The starting design is a 124-residue nanobody directed at small ribosomal subunit protein bS6, and it has no reliably predicted position on that target. All structures and effects described here come from computational prediction, not measurement. Residues are numbered sequentially along each chain.

Target sequence: MNNYEAVFILTPVLSDEQVKETVNKFKDILIAEEAEIINEENWGLRKLSYPIQRKTTGFYFLLEFKSDSTIISKLETQFRRDEKVLRFLTFRQNKVFMEYALKRRNKLKETK

Starting design: DVQLVESGGGLVQPGGSLRLSCAASGGTFSIFLMGWFRQAPGKEREFIGAIIVDPGYTYYAVSEKGRFTISRDNSKNTLYLQMNSLRPEDTAVYYCAAGAYGGSLSTVDGYDYWGQGTLVTVSS

Co-folded model of the target and the binder:
Amino acid sequence: MNNYEAVFILTPVLSDEQVKETVNKFKDILIAEEAEIINEENWGLRKLSYPIQRKTTGFYFLLEFKSDSTIISKLETQFRRDEKVLRFLTFRQNKVFMEYALKRRNKLKETK
Amino acid sequence: DVQLVESGGGLVQPGGSLRLSCAASGGTFSIFLMGWFRQAPGKEREFIGAIIVDPGYTYYAVSEKGRFTISRDNSKNTLYLQMNSLRPEDTAVYYCAAGAYGGSLSTVDGYDYWGQGTLVTVSS
């Protein structure tokens, strides 16, 4: 069991409800594979430094979860298959980064 | 079509500092991830750290323990690696990489474009 982080960018042409449904879809995939969701961060609609598929903005989300390493390829496959996902990244957290991730989560709560 | 060119490598004494640069050119319009890797003789390519181009969030390997800093100049499409407190075990070829499609940011599979590498030698 390892700690992971997934960052993904959704197309800006979604309603708030469609964004929520899409994020929930990926959370459900992780839960069905017996991952433990640790954290979810909505980074909001952000301007892209480079256009993606002629889009200049995108909805950024972060999921932090604990899982077996075999789940990562399944999650990445689902990201690639979903046309609403413009880009995605996965990262296996180490102990130092988990402490940094906690500080980031607390800072985001303070700025809301 | 994306081209990455590393520079700034060379010979440096232990405890010294060095700043590596990676200039990106060509079809950079799809790049959203940039990273640094290194490869010592006889070893596999090792992840150093990465930056998500927007909003500039950085990730580092544990082995760096705060000695290395990644930054990017968007106006020049240039990625930097500031290396401090260098040790002989930091001797390696340092590679710049860029990702356009997705994957693990800490493995070579997450990157679609690679530079030629720049040699860093840390020795007395």
């Amino acid at each position: 069991m390892n700690n992971y982080e997934a960052v993904f960018i959704l197309t800006p042409v979604l309603s708030d409800e469609q964004v929520k449904e899409t994020v929930n879809k990926f959370k459900d995939i992780l839960i069905a594979e017996e991952a433990e969701i640790i954290n979810e961060e909505n980074w909001g609609l952000r301007k892209l430094s480079y256009p993606i598929q002629r889009k200049t903005t995108g909805f950024y989300f972060l999921l932090e979860f604990k899982s077996d390493s075999t789940i990562i390829s399944k999650l990445e496959t689902q990201f690639r298959r979903d046309e609403k996902v413009l880009r995605f990244l996965t990262f296996r957290q180490n102990k130092v980064f988990m402490e940094y991730a906690l500080k980031r989560r607390n800072k985001l709560k303070e700025t809301k | 079509d994306v081209q990455l060119v590393e520079s700034g490598g060379g010979l440096v004494q232990p405890g010294g500092s060095l700043r590596l640069s990676c200039a990106a050119s060509g079809g950079t319009f799809s790049i959203f991830l940039m990273g640094w890797f290194r490869q010592a003789p006889g070893k596999e390519r090792e992840f150093i750290g990465a930056i998500i181009v927007d909003p500039g969030y950085t990730y580092y390997a544990v082995s760096e323990k705060g000695r290395f800093t990644i930054s990017r100049d968007n106006s020049k499409n240039t990625l930097y690696l500031q290396m401090n407190s260098l040790r002989p075990e930091d001797t390696a070829v340092y590679y710049c990489a860029a990702g356009a499609y997705g994957g693990s940011l800490s493995t070579v599979d997450g990157y679609d474009y690679w530079g030629q590498g720049t040699l860093v030698t840390v020795s007395s």

Each trial makes one mutation in the reference, the best design so far, which is initially the starting design.

## Trial 1: Leu105 to phenylalanine

Phenylalanine in place of Leu105, in the binder's CDR3 loop, is predicted to give weaker binding. Neither design settles into a dependable pose, so contacts cannot explain why the larger, aromatic side chain fares worse. Leucine stays.

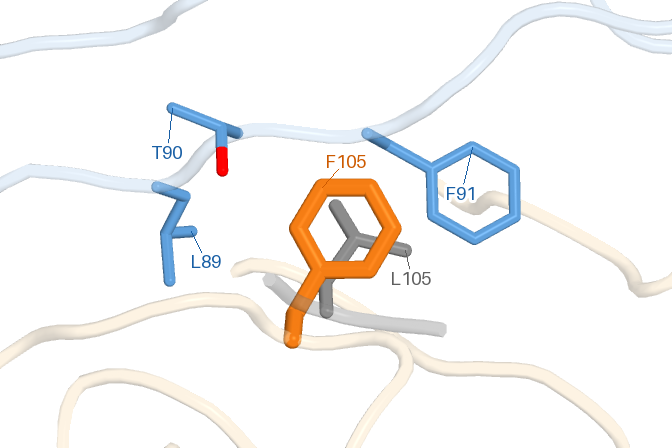
Binder Leu105 (old side chain, gray) and phenylalanine (new side chain, orange) are shown with target Leu89, Thr90 and Phe91 (blue). In every panel, a dashed line is a polar contact in that particular model; only those that persist from model to model count as bonds in the text.

## Trial 2: Gly103 to arginine

Introduced into CDR3, arginine in place of Gly103 compromises predicted affinity. A long, positively charged residue replaces the smallest and most flexible one, but with both poses uncertain, the cause remains open. Glycine is retained.

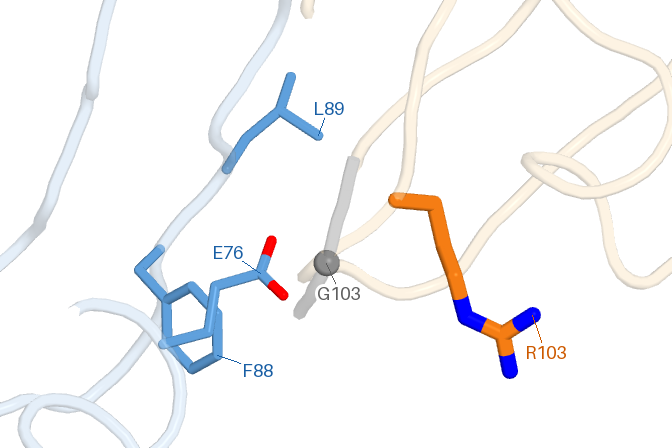
Arginine in place of Gly103, with target Glu76, Phe88 and Leu89.

## Trial 3: Ser104 to histidine

With histidine in place of Ser104 in CDR3, the design roughly matches the reference in prediction. The binder still cannot be placed reliably, so neither the hydroxyl nor the imidazole ring has an assignable partner. Serine stays.

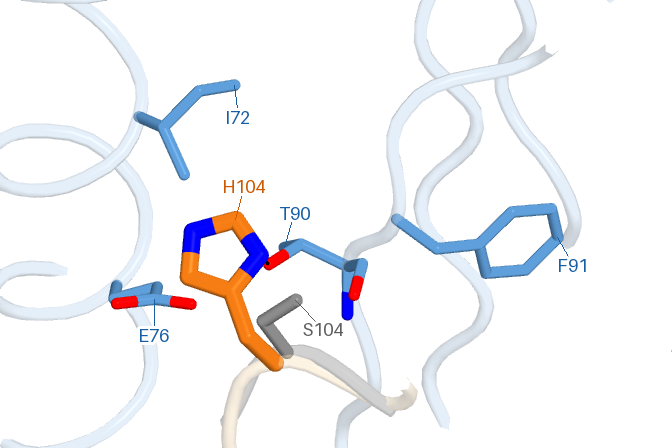
Histidine in place of Ser104, with target Ile72, Glu76, Thr90 and Phe91.

## Trial 4: Gly102 to alanine

Where CDR3 carries alanine in place of Gly102, predicted affinity slips. The added methyl group may restrict the loop's backbone, although there is no trustworthy pose to check this against. The mutation is dropped.

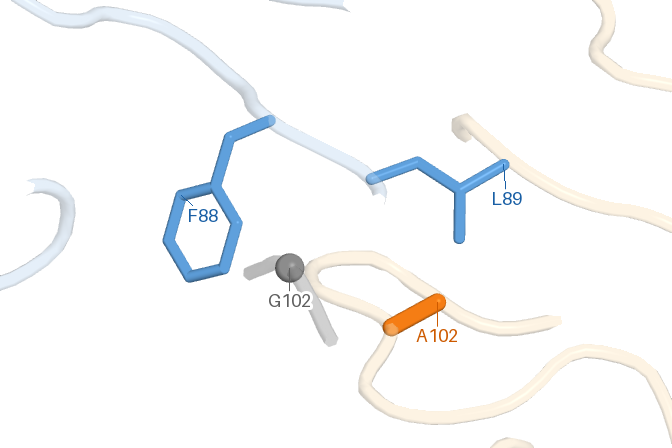
Alanine in place of Gly102, with target Phe88 and Leu89.

## Trial 5: Tyr57 to arginine

The expected effect of arginine in place of Tyr57, in CDR2, is much stronger binding. The binder now takes a defined pose, in which Arg57 forms a salt bridge with target Glu5 and rests against target Trp43. Pairing the guanidinium group with a carboxylate beside an aromatic ring plausibly anchors the loop, despite the like charge of target Arg104 nearby. This design becomes the reference.

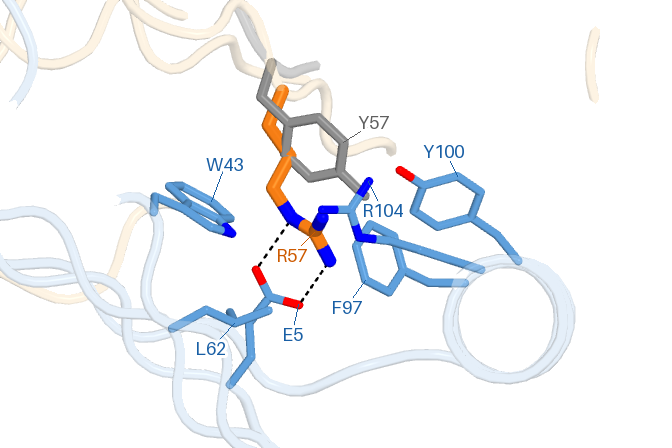
Arginine in place of Tyr57, with target residues including Glu5, Trp43 and Arg104.

## Trial 6: Ala100 to aspartate

Introduced into CDR3, aspartate in place of Ala100 severely compromises modelled affinity. The residue's backbone still hydrogen-bonds to target Arg87, but the new charge finds no salt bridge, and binder Tyr101 loses its main-chain hydrogen bond with target Phe88. Disturbed pairing with this target strand may outweigh the contacts that binder Asp54 and Pro55 gain with target Tyr60. Alanine stays.

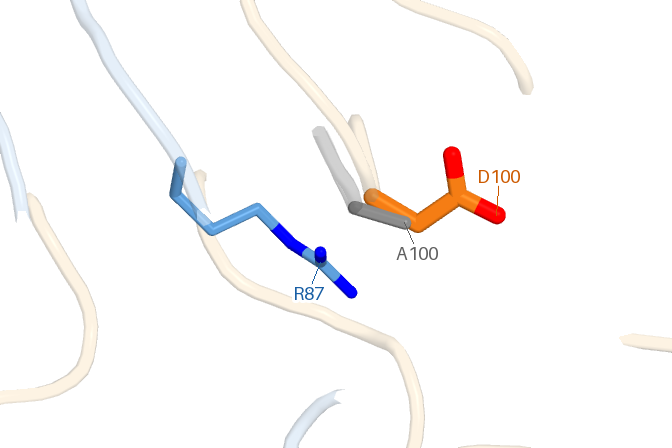
Aspartate in place of Ala100, with target Arg87.

## Trial 7: Asp54 to glutamate

With glutamate in place of Asp54 in CDR2, the design is predicted to underperform the reference. Either acid forms a salt bridge with target Arg46, while packing against target Tyr50 passes from binder Asn77 to binder Phe29. These changes do not clearly explain the cost of the longer side chain. Aspartate is retained.

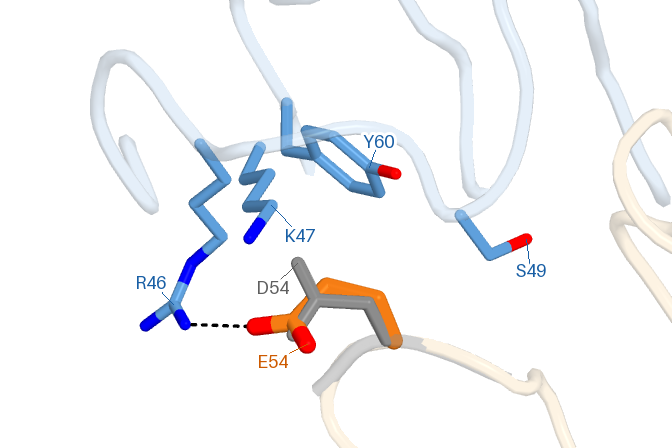
Glutamate in place of Asp54, with target Arg46, Lys47, Ser49 and Tyr60.

## Trial 8: Pro55 to valine

Where CDR2 carries valine in place of Pro55, computed affinity climbs. Proline touches only target Trp43, whereas valine also reaches target Arg46 and Tyr60. Binder Asp54 trades its Arg46 salt bridge for packing against target Leu48 and hydrogen bonds with target Ser49, and binder Asn77 stops packing against target Tyr50. Broader nonpolar contact and release from proline's ring constraint may both contribute. Val55 joins Arg57 in the reference.

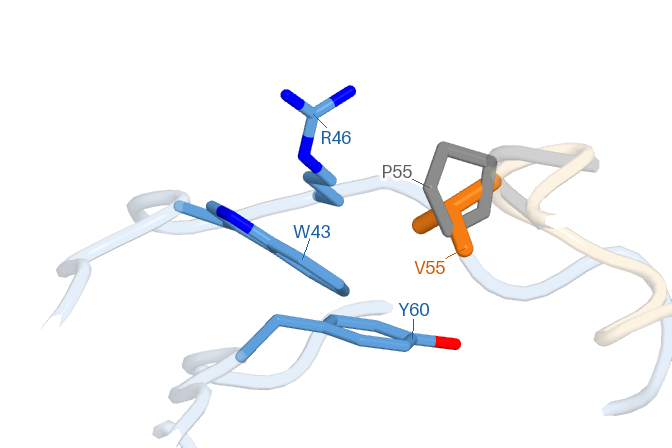
Valine in place of Pro55, with target Trp43, Arg46 and Tyr60.

## Trial 9: Tyr59 to tryptophan

Tryptophan in place of Tyr59, in CDR2, is expected to give much weaker binding. Both rings hydrogen-bond to target Glu5 and lie against target Phe91 and Phe97, but tryptophan packs against target Val7 instead of Glu5. The backbone of binder Tyr60 also loses its hydrogen bond to target Asn94, suggesting that the larger ring displaces the adjoining framework. Tyrosine stays.

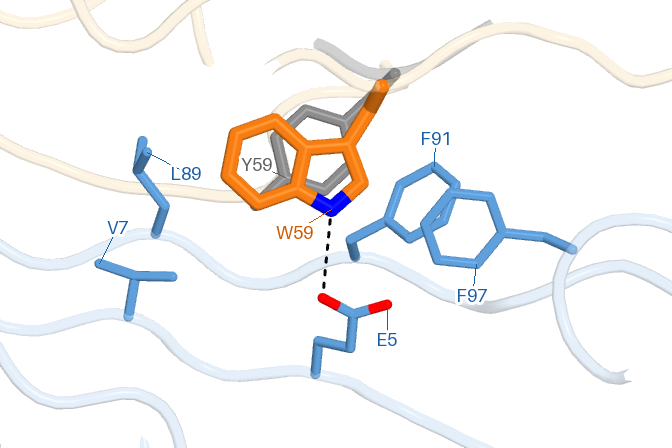
Tryptophan in place of Tyr59, with target Glu5, Val7, Leu89, Phe91 and Phe97.

## Trial 10: Asp54 to tyrosine

Introduced into CDR2, tyrosine in place of Asp54 sharply reduces predicted affinity. The ring spreads along the target from Arg46 to Ser49 and hydrogen-bonds to the Lys47 backbone, but aspartate's hydrogen bonds with target Ser49 and Tyr60 disappear. Binder Phe32 also loses contact with target Ile9 and Phe88, although binder Leu33 gains target Leu89. Added bulk seems a poor substitute for a compact polar network, and aspartate is kept.

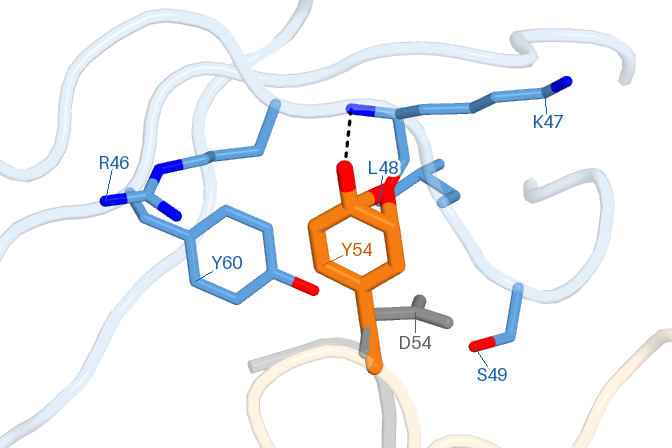
Tyrosine in place of Asp54, with target Arg46, Lys47, Leu48, Ser49 and Tyr60.

## Trial 11: Tyr101 to glutamate

With glutamate in place of Tyr101 in CDR3, the design is computed to be about level with the reference. Tyrosine leans on target Arg80, while glutamate only grazes target Leu86, Arg87 and Phe88. Either the ring contributes little, or a new contact between binder Arg57 and target Phe97 offsets its loss. The reference is unchanged.

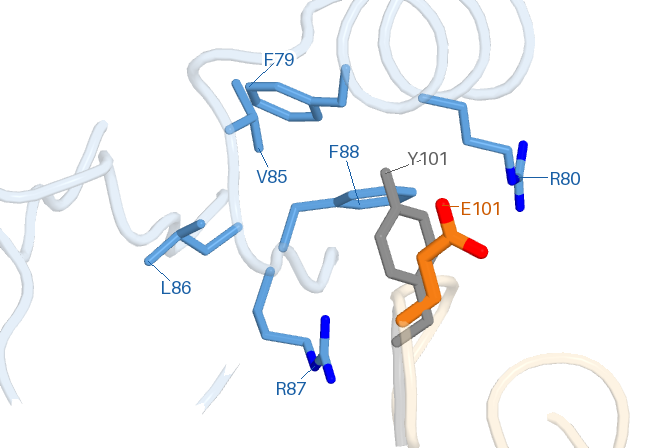
Glutamate in place of Tyr101, with target residues including Arg80, Leu86, Arg87 and Phe88.

## Trial 12: Gly99 to isoleucine

Where CDR3 carries isoleucine in place of Gly99, predicted affinity rises. Glycine has no consistent partner, whereas isoleucine settles against target Leu89, as does binder Leu33. Binder Tyr101 gains contact with target Leu86, and the binder's Gly102 backbone hydrogen-bonds to target Arg80. Better burial of the hydrophobic Leu89 probably helps, even as binder Ser30 loses contact with target Tyr50 and Ile52. Ile99 is carried forward with Val55 and Arg57.

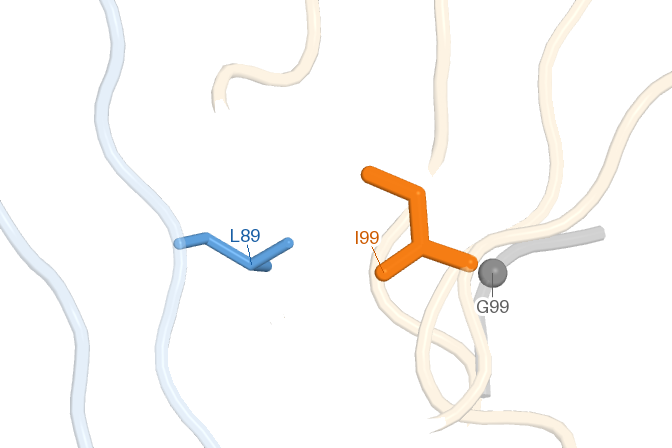
Isoleucine in place of Gly99, with target Leu89.

## Trial 13: Ser106 to aspartate

Aspartate in place of Ser106, in CDR3, is expected to make binding neither appreciably stronger nor weaker. Either residue sits against target Phe91. Binder Ser104 gains hydrogen bonds to target Glu76 and Thr90, without evident net benefit. Serine stays.

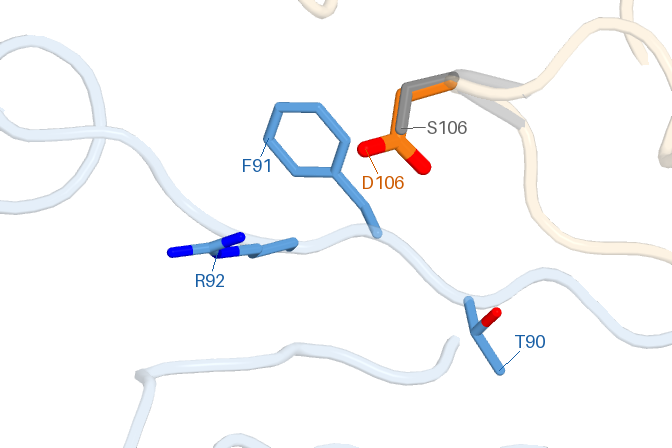
Aspartate in place of Ser106, with target Thr90, Phe91 and Arg92.

## Trial 14: Gly103 to tyrosine

Introduced into CDR3, tyrosine in place of Gly103 greatly compromises computed affinity. Glycine pairs its backbone with those of target Phe88 and Thr90. Tyrosine keeps only the Thr90 pairing, while packing against target Glu76 and Phe88 and hydrogen-bonding to target Arg80. Among other shifts, binder Tyr101 leaves target Arg80 and Leu86, and binder Asp54 loses its bond to target Tyr60. The new contacts apparently cannot replace close backbone pairing. Glycine is retained.

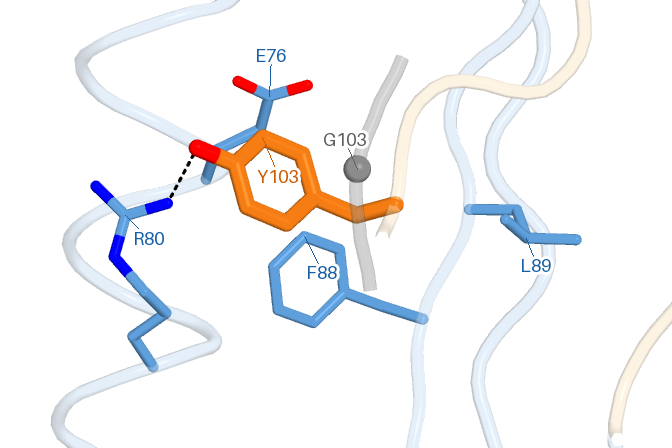
Tyrosine in place of Gly103, with target Glu76, Arg80, Phe88 and Leu89.

## Trial 15: Val55 to leucine

With leucine in place of Val55 in CDR2, the design is predicted to roughly match the reference. Valine contacts only target Tyr60 in the current reference, and leucine adds target Trp43 and Arg46. Either aliphatic residue seems sufficient, so the earlier advantage over proline may owe more to backbone freedom than to reach. Valine stays.

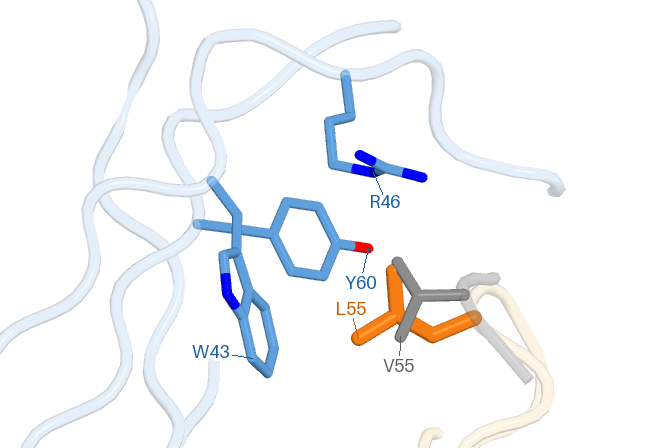
Leucine in place of Val55, with target Trp43, Arg46 and Tyr60.

## Trial 16: Tyr101 to glutamate, with Ile99 present

Where the current CDR3 carries glutamate in place of Tyr101, modelled affinity is essentially preserved. Packing against target Arg80, Leu86 and Phe88 is lost, along with a hydrogen bond to the backbone of target Val85. The main-chain bond with Phe88 survives, and the aromatic side chain again appears dispensable. The reference keeps tyrosine.

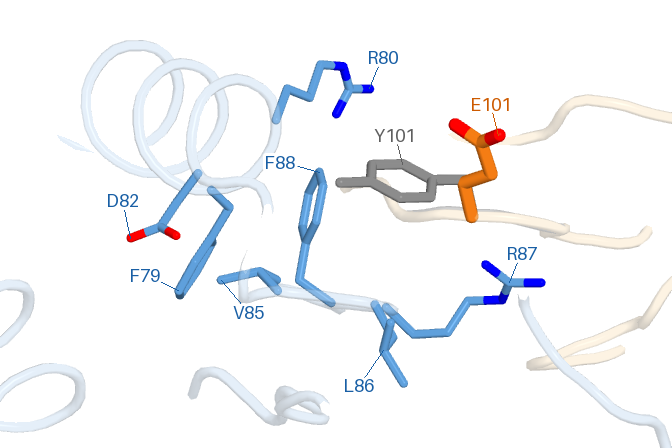
Glutamate in place of Tyr101, with target residues including Arg80, Val85, Leu86 and Phe88.

## Trial 17: Gly103 to asparagine

Asparagine in place of Gly103, in CDR3, is predicted to give much weaker binding. Asparagine touches target Phe88 and stays paired with target Thr90, but both it and binder Tyr101 lose their main-chain bonds with Phe88. Tyr101 also leaves target Arg80 and Leu86, and new CDR2 contacts with target Arg46 and Leu62 do not compensate. With arginine and tyrosine also unfavorable, the loop probably needs glycine's small size or backbone angles. Glycine stays.

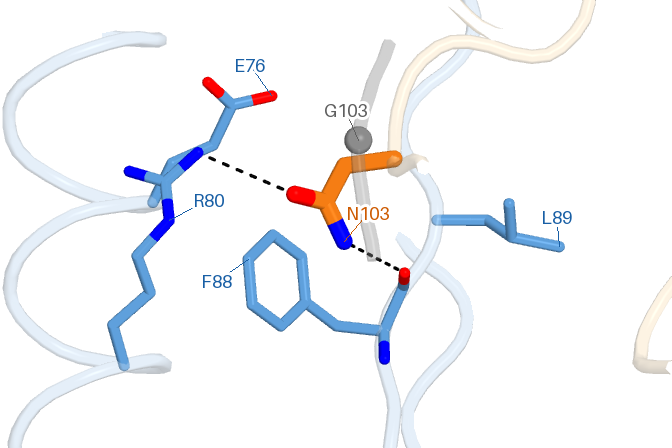
Asparagine in place of Gly103, with target Glu76, Arg80, Phe88 and Leu89.

## Trial 18: Leu105 to valine

Introduced into CDR3, valine in place of Leu105 largely conserves predicted affinity. It retains packing against target Leu89 and Phe91 and backbone pairing with target Thr90, which may be what this position chiefly supplies. Packing against Thr90 and the bond from binder Asp54 to target Tyr60 are lost at little apparent cost. Leucine is kept.

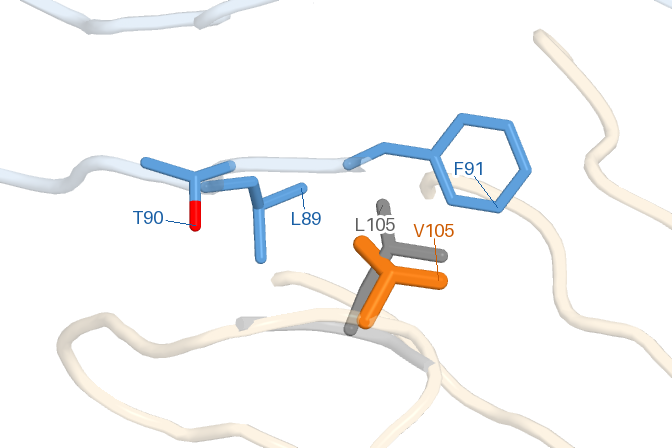
Valine in place of Leu105, with target Leu89, Thr90 and Phe91.

## The final design

The best design carries valine in place of Pro55, arginine in place of Tyr57 and isoleucine in place of Gly99. It ranks far above the start and has a confidently predicted interface.

Final sequence: DVQLVESGGGLVQPGGSLRLSCAASGGTFSIFLMGWFRQAPGKEREFIGAIIVDVGRTYYAVSEKGRFTISRDNSKNTLYLQMNSLRPEDTAVYYCAAIAYGGSLSTVDGYDYWGQGTLVTVSS

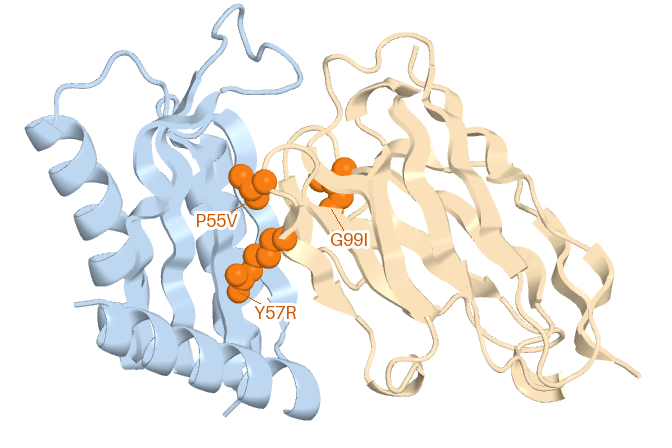
The final complex, with the target in pale blue, the binder in pale orange and the side chains of binder Val55, Arg57 and Ile99 as orange spheres.

## What the target wants from a binder

In CDR2, the predictions favor arginine at position 57, facing target Glu5 and Trp43, which gives the largest gain of any mutation tried. They also favor valine or leucine at 55 against target Tyr60, a short aspartate at 54 for hydrogen bonding around target Ser49, and tyrosine at 59 beside target Glu5, Phe91 and Phe97.

In CDR3, they favor a backbone that pairs with the target strand at Phe88 and Thr90, with glycine at binder position 103. Aliphatic side chains cover the same strand: isoleucine at 99 meets target Leu89, and leucine or valine at 105 meets target Leu89 and Phe91. Glutamate at 101 and aspartate at 106 are tolerated without benefit. CDR1, untested here, adds hydrophobic contacts, with binder Phe29 and Ile31 against target Tyr50 and binder Phe32 on a patch that includes target Ile9 and Leu89.

The predictions disfavor larger residues at binder positions 54 and 59, proline at 55, aspartate at 100 and every replacement tried for Gly103. Alanine at 102 and phenylalanine at 105 also fare worse, though they are tested only in a design with an uncertain pose. Overall, the predictions favor keeping the binder's backbone hydrogen bonds to the target over trading them for extra side-chain contact.